# A nanobody interface with a Nitratireductor DUF1488 protein

The target is a DUF1488 domain-containing protein from an unclassified Nitratireductor, and the sequence may cover just one domain of it. The binder is a 125-residue nanobody (VHH).

Target sequence: MMVLDFPNKARSYDRNRRCVRFLGYDGLFEVSFFVQANALVSTENGINEGELLQVFDGARGTVYDAARKVYARGRQAAYLVTAKDF

Starting design: QVQLVETGGGLVQAGGSLRLSCAASGRPVSTLHIAWFRQAPGTEREFVALINTEGGTNYADSVKGRFVISRDNDKNMAYLQMNSLKSEDTAIYYCGADTKGRYLFSPFESHYDYWGQGTQVTVSS

Here is the predicted structure of the unmutated complex.
Amino acid sequence: MMVLDFPNKARSYDRNRRCVRFLGYDGLFEVSFFVQANALVSTENGINEGELLQVFDGARGTVYDAARKVYARGRQAAYLVTAKDF
Amino acid sequence: QVQLVETGGGLVQAGGSLRLSCAASGRPVSTLHIAWFRQAPGTEREFVALINTEGGTNYADSVKGRFVISRDNDKNMAYLQMNSLKSEDTAIYYCGADTKGRYLFSPFESHYDYWGQGTQVTVSS
Repeated sequence: MMVLDFPNKARSYDRNRRCVRFLGYDGLFEVSFFVQANALVSTENGINEGELLQVFDGARGTVYDAARKVYARGRQAAYLVTAKDF
Repeated sequence: QVQLVETGGGLVQAGGSLRLSCAASGRPVSTLHIAWFRQAPGTEREFVALINTEGGTNYADSVKGRFVISRDNDKNMAYLQMNSLKSEDTAIYYCGADTKGRYLFSPFESHYDYWGQGTQVTVSS
């Protein structure tokens, strides 16, 4: 029974990774997630970071579902969600 | 230039189902992000569901698990299957298209640049 949940709504854009960073929880354990910007936008040129984060906020359910699939593949220090995971 | 026409609205009992259709013309539906929004009297237009050019979907929390968006590229149509309808689902439903395609999962009305006329859905208890 998977109990990965996302009660902490903190998120930020990581320019070097070109990802939105967010947090999940497996019980008490904090789990780091990244979703690639190119899974949320069709081109990365001229990304408005504020607008991208707003879109992330409006797509959280979809992103979290993808994150649960990635998490189920096995234990890692941090998890990367890509366009293929949607 | 894109034109969108919604059909399939009507009166339905609570717990019932209804399928809305959005006929697109001017561009293939496969090149558009298509979304359904709804508006009840005295409220702002609310995001319901989207299907993007990649086939990815996003749903408002209030409809997730009850509504299913889909498309038929051969017929140039998008559909919203609405199940387990509640009185709270009563609204005018609008089909919108994002022709610019910048954001793949955007629920924001301002990202959609073409709209249909709307179709009324009324759920009676």

Numbering is sequential along each chain rather than following an antibody scheme. All structures here are computed, and every effect on binding comes from a calculated interface score rather than a measurement.

In the starting design, CDR3 makes most of the contacts. Its residues G101, R102 and L104 hydrogen-bond along the target's stretch from L40 to G46. The binder's Y103, F105, P107, F108 and H111 lie against a largely helical surface that includes target E51, V55 and T62. In CDR2, T57 and N58 hydrogen-bond to target T62, while framework K64 forms a salt bridge with target D65.

Each design applies one or more swaps to the baseline, the best design so far, and is compared with it.

## CDR3 across the target's loop and helices

G101L with H111R is predicted to destabilize the complex severely. In the baseline, the backbone of G101 hydrogen-bonds to target S42, and H111 both touches and hydrogen-bonds to target E51. The new design cannot be placed reliably. Leucine may restrict a backbone that needs glycine's freedom, or arginine may fit poorly, but the effects cannot be separated.

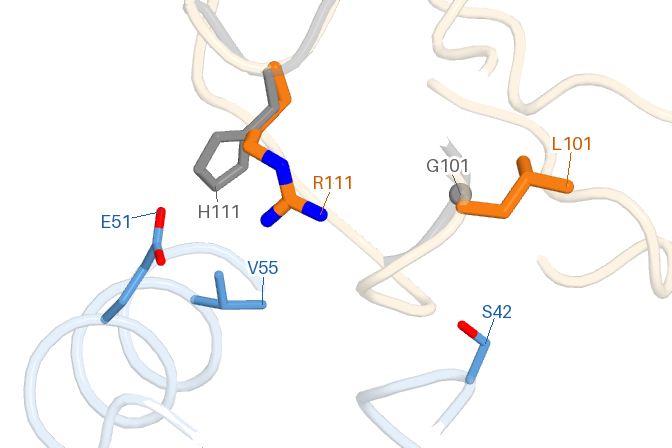
G101L and H111R, laid onto the baseline pose near target S42, E51 and V55, with old side chains gray, new ones orange and target residues blue. Only one of the repeated predictions is pictured each time, with dashes for its possible hydrogen bonds; the text follows the consensus of the predictions, so the two can differ.

F105L scores about level with the baseline. The phenylalanine rests against target T62 and F86, whereas leucine keeps F86 and trades T62 for L40. Neighbouring contacts shift, and CDR2 loses some hydrogen bonds. Either hydrophobic side chain seems able to fill this spot, and F105 stays.

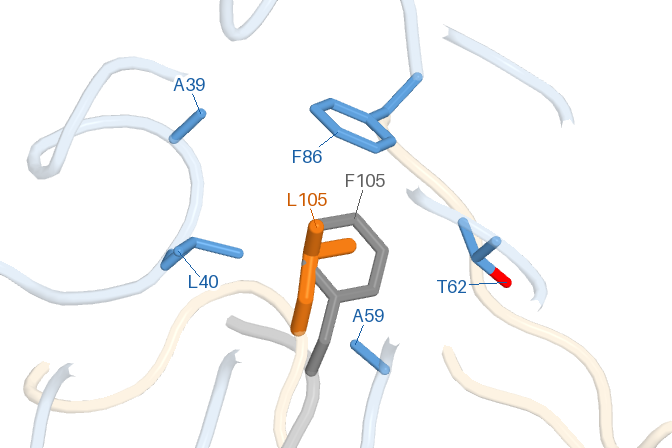
F105L beside target L40, T62 and F86.

R102N scores far below the baseline. The arginine residue pairs backbone to backbone with target S42 and also hydrogen-bonds to the main chain of target N45 and G46. With asparagine, no dependable binding pose emerges, so this loop may call for a longer or positively charged side chain.

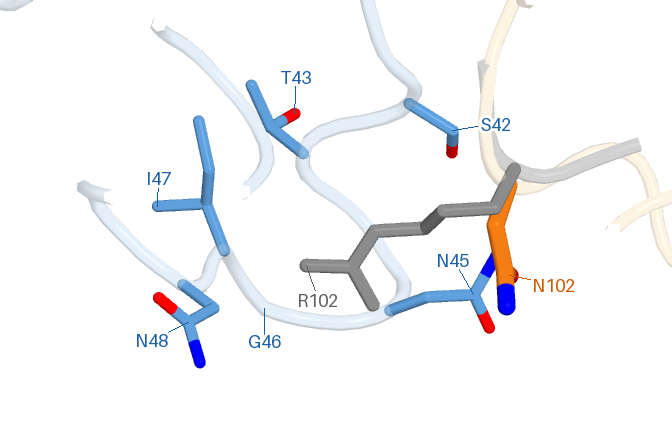
R102N at the target loop containing S42, N45 and G46.

F108G is predicted to destabilize the complex sharply. The ring covers target Q54 and V55, and without it the model finds no convincing pose. Glycine probably leaves this patch of helix bare, and it may also loosen CDR3.

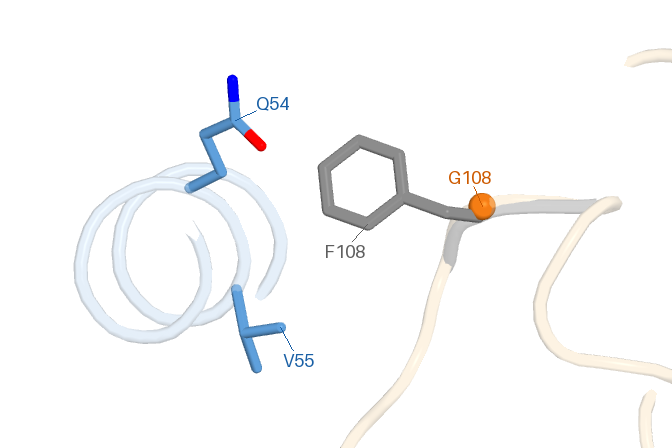
F108G, superimposed on the baseline pose next to target Q54 and V55.

Together, N58D and Y103S score well below the baseline. Binder N58 hydrogen-bonds to target T62 and the backbone of target G58. Y103 nestles among target V41, E51, L52 and V55 and hydrogen-bonds to E51. Aspartate lacks the amide's donor group and serine lacks the ring, so either could explain why this design has no reliable pose.

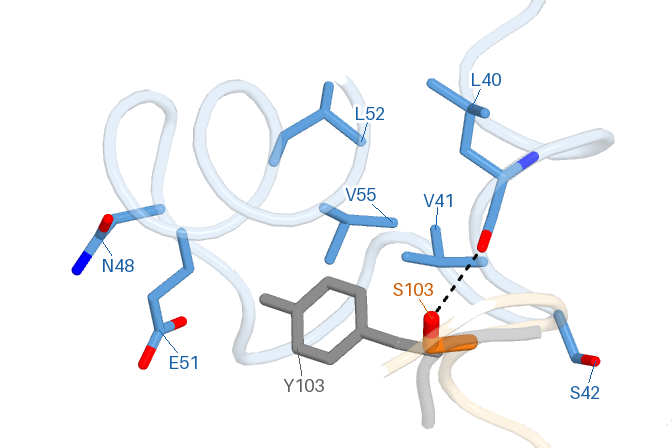
Y103S among target V41, E51, L52 and V55.

## The edge from target A39 to S42

L104Y is predicted to stabilize the complex. Tyrosine keeps leucine's backbone bond to target L40 and its contacts with L40 and V41, and extends to A39 and S42. The broader ring plausibly covers this edge more fully. Nearby, binder R102 gains a salt bridge to target E51 but loses its bond to N45, and G101 lets go of S42. This design becomes the baseline.

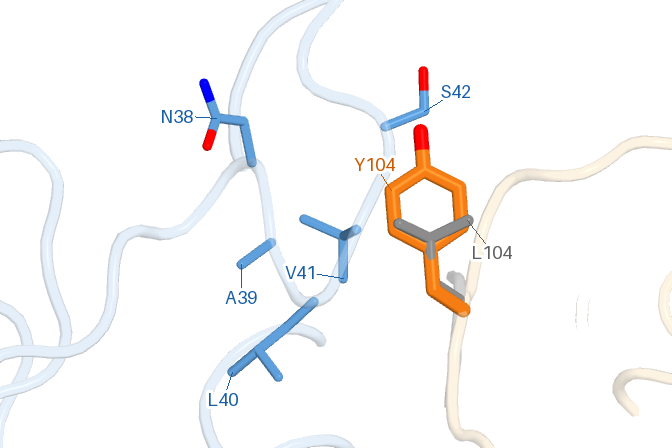
L104Y along target A39, L40, V41 and S42.

Reversing that swap with Y104L while adding H111E scores far below the new baseline. Leucine again covers only target L40 and V41. H111 only grazes target V55 in this baseline, and glutamate makes no lasting contact. The smaller footprint and a negative charge near target E51 may both contribute.

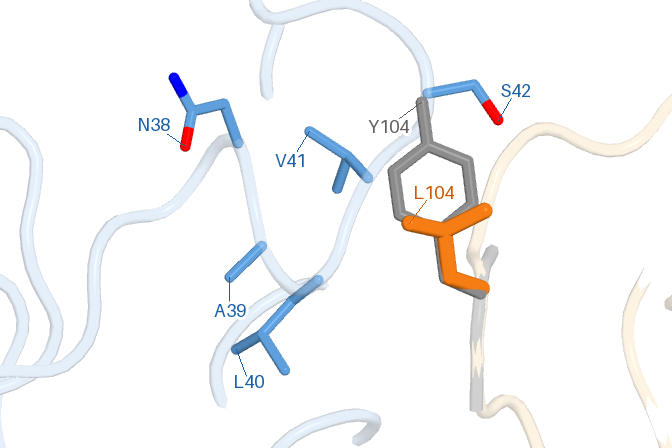
Y104L along target A39, L40, V41 and S42.

R102K leaves the score essentially unchanged. Lysine retains the backbone pairing with target S42, though arginine's side-chain bond to S42 and its salt bridge to E51 disappear. Those extra contacts therefore seem dispensable. Set against the asparagine result, this suggests that a long, positive side chain matters more than its exact partners. The baseline keeps R102.

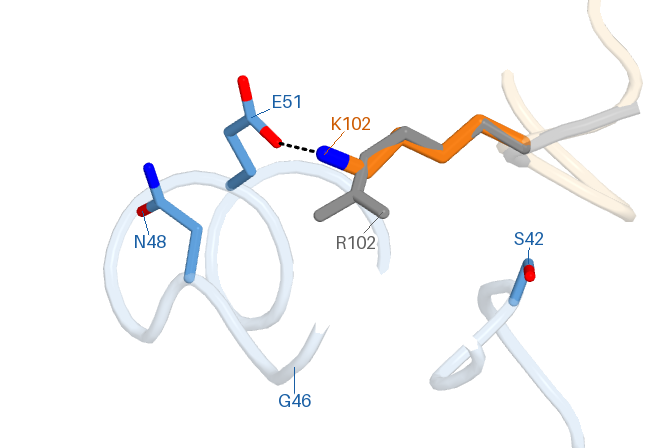
R102K near target S42 and E51.

Y104N is predicted to destabilize the complex considerably. Asparagine preserves the backbone bond to target L40, touches A39 and L40, and adds a hydrogen bond to the A39 backbone, but no longer reaches V41 or S42. The new polar bond apparently cannot make up for the surface the ring covered.

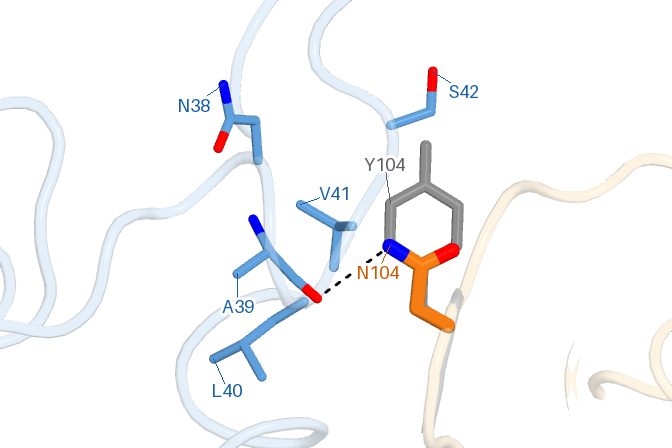
Y104N beside target A39, L40, V41 and S42.

## CDR2 and the helical face

G56N combined with F108L scores above the baseline. In CDR2, glycine has no steady partner, while asparagine reaches target F86. At position 108, leucine meets target Q54 and V55, where the phenylalanine in this baseline meets Q54 and G58. Binder H111 regains its hydrogen bond to target E51, Y103 regains contact with L52, and R102 loses its salt bridge. Neither swap is tested alone, so the gain belongs to the pair, and both carry forward.

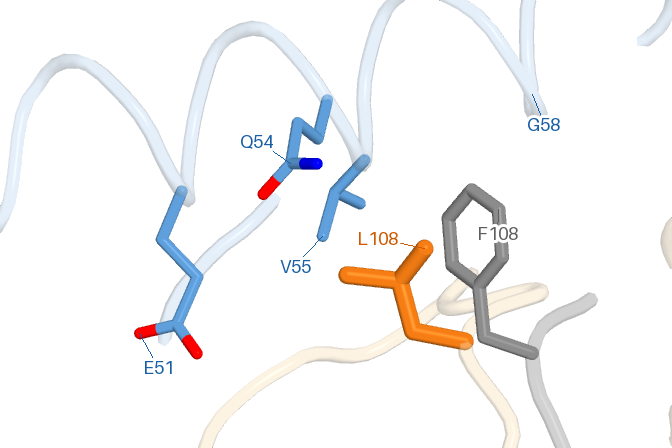
F108L against target Q54, V55 and G58.

N56F with Y103I falls far below this baseline. The swaps replace the asparagine touching target F86 and the tyrosine seated between target V41 and the E51 helix. The resulting pose is too uncertain to read. Extra bulk in CDR2 and the loss of tyrosine's ring and hydroxyl are both possible causes.

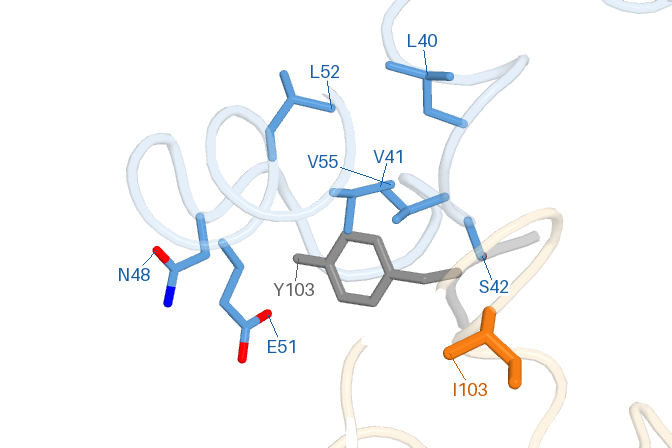
Y103I near target V41, E51, L52 and V55.

A large destabilization is predicted for N58I with Y104F. Isoleucine still touches target A59 but cannot form asparagine's hydrogen bonds to target G58 and T62. Phenylalanine keeps most of tyrosine's contacts, missing only target A39. Binder T57 and K64 also lose their links to target T62 and D65. Most of the lost contacts lie around CDR2, although the missing hydroxyl at 104 could matter too.

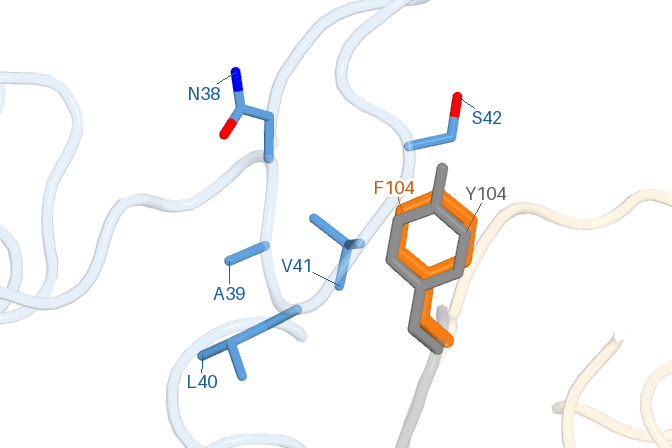
Y104F along target A39, L40, V41 and S42.

H111P scores much lower than the baseline. Histidine lies against target E51 and hydrogen-bonds to it, whereas proline holds no steady contact, and binder Y103 slips off target L52. Proline cannot donate a hydrogen bond and may also distort this end of CDR3.

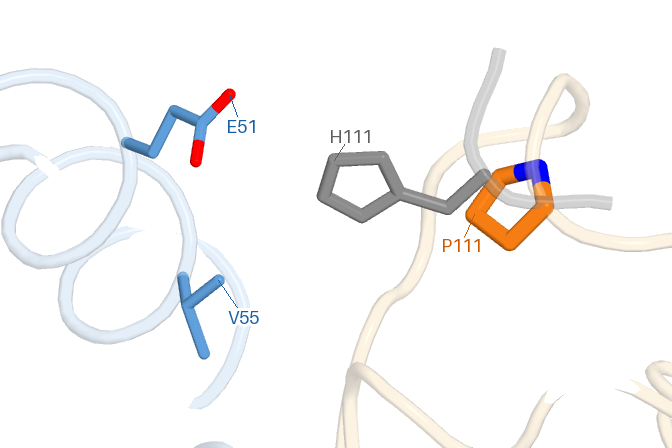
H111P near target E51 and V55.

Lengthening binder residue 58 with N58Q is predicted to destabilize the complex strongly. Glutamine keeps the bond to the target G58 backbone and the contact with A59, but loses the bond to T62. Binder Y103 and Y104 also shed contacts with target L52 and A39. The extra methylene probably puts the amide out of register.

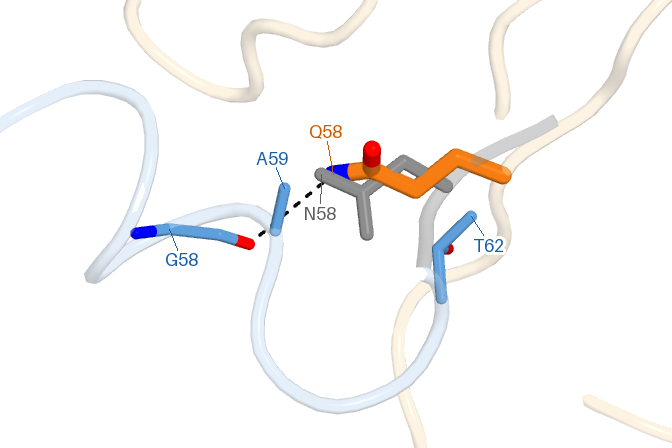
N58Q beside target G58, A59 and T62.

The shorter N58S also scores far below the baseline. Serine still hydrogen-bonds to the target G58 backbone but reaches neither A59 nor T62, and a new bond from binder R102 to target N45 does not compensate. Serine, glutamine and isoleucine all miss the T62 hydrogen bond, which suggests that it is central to asparagine's advantage.

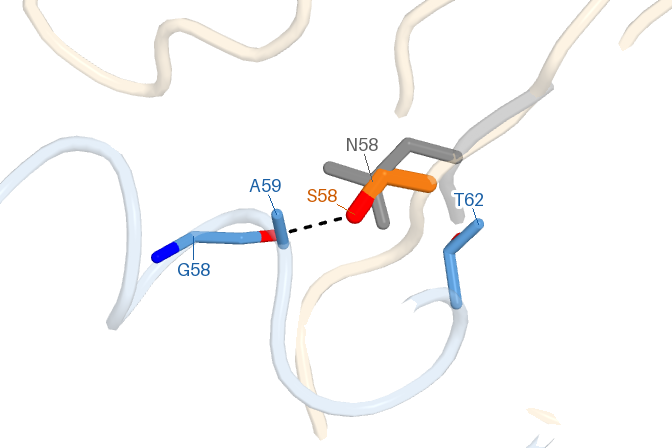
N58S beside target G58, A59 and T62.

## Around target A83 and E51

E54K, in the binder's CDR2, is predicted to stabilize the complex. Glutamate has no persistent contact, and lysine only brushes target A83. Elsewhere, binder R102 picks up a bond to the target N45 backbone, while Y104 loses contact with A39. These small shifts do not explain the gain, which might instead reflect the charge reversal. K54 joins the baseline.

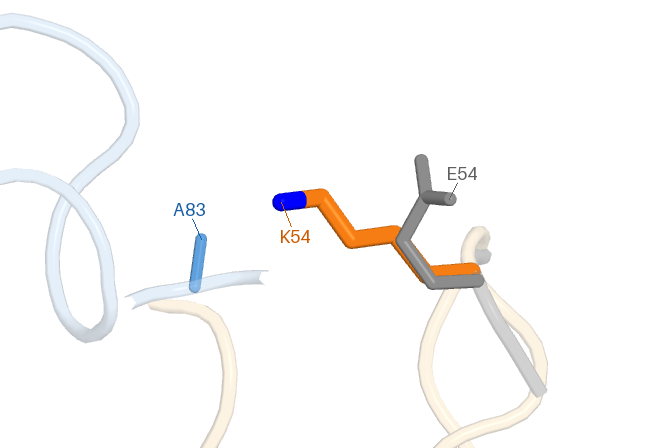
E54K near target A83.

On its own, Y103I scores far below the baseline. Isoleucine touches target V41, I47 and V55 but gives up tyrosine's contacts with L52 and E51, including the hydrogen bond. Farther off, binder N56 leaves target F86, and K64 loses its links to G61 and D65. Hydrophobicity alone seems insufficient here, and the tyrosine may help set the angle of the whole binder.

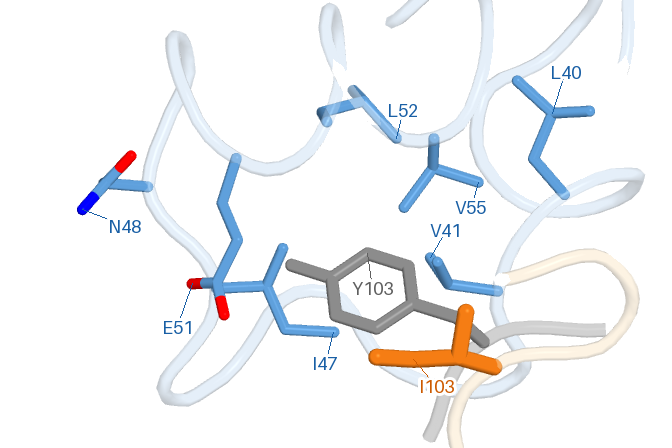
Y103I among target V41, I47, E51, L52 and V55.

H111K is predicted to destabilize the complex substantially. Despite its positive charge, lysine only skims target E51, where histidine makes both close contact and a hydrogen bond. Binder Y103 and L108 also lose contact with target L52 and Q54. The compact ring appears to fit in a way that a flexible cation does not.

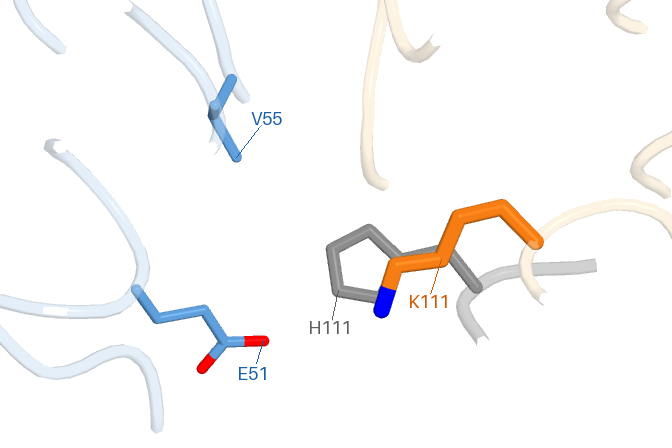
H111K near target E51 and V55.

## The resulting interface

The best design carries E54K, G56N, L104Y and F108L. It scores far above the starting design, and its interface is modelled with confidence.

Final design: QVQLVETGGGLVQAGGSLRLSCAASGRPVSTLHIAWFRQAPGTEREFVALINTKGNTNYADSVKGRFVISRDNDKNMAYLQMNSLKSEDTAIYYCGADTKGRYYFSPLESHYDYWGQGTQVTVSS

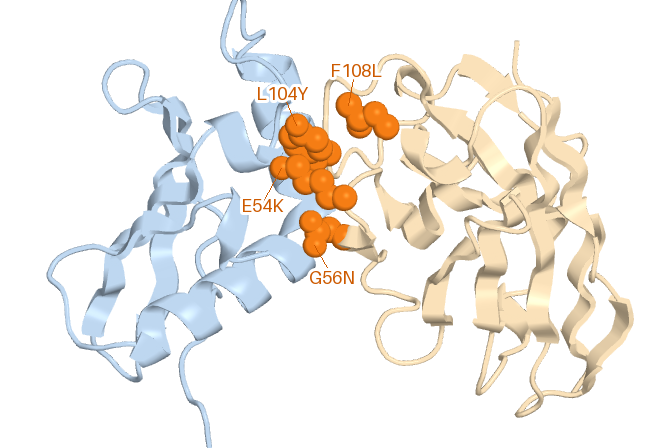
The whole final complex, with the target pale blue, the binder pale orange and side chains that differ from the start shown as orange spheres.

## What the target wants from a binder

The predictions favor a CDR3 that hydrogen-bonds through its backbone to target L40 and S42 and carries tyrosines at 103 and 104. Y103 fills the space among target V41, L52 and V55 while bonding to E51, and Y104 covers the edge from L40 to S42. Binder position 102 suits a long, positive side chain, either arginine or lysine. At 111, histidine is preferred over every replacement tried.

Binder position 105 accepts phenylalanine or leucine against target F86. Position 108 appears to need hydrophobic bulk over target Q54, with leucine favored in combination with N56. In CDR2, the predictions favor asparagine at 58, spanning target G58 and T62, and lysine over glutamate at 54.

The swaps to avoid, by these calculations, are those that remove the rings at 103 or 104, shorten 102 to asparagine, strip 108 to glycine, or cost residue 58 its bond to target T62. Opposite charge alone is no substitute for histidine's fit against target E51. G101 is safest left as it is, though its only replacement is tested alongside another swap.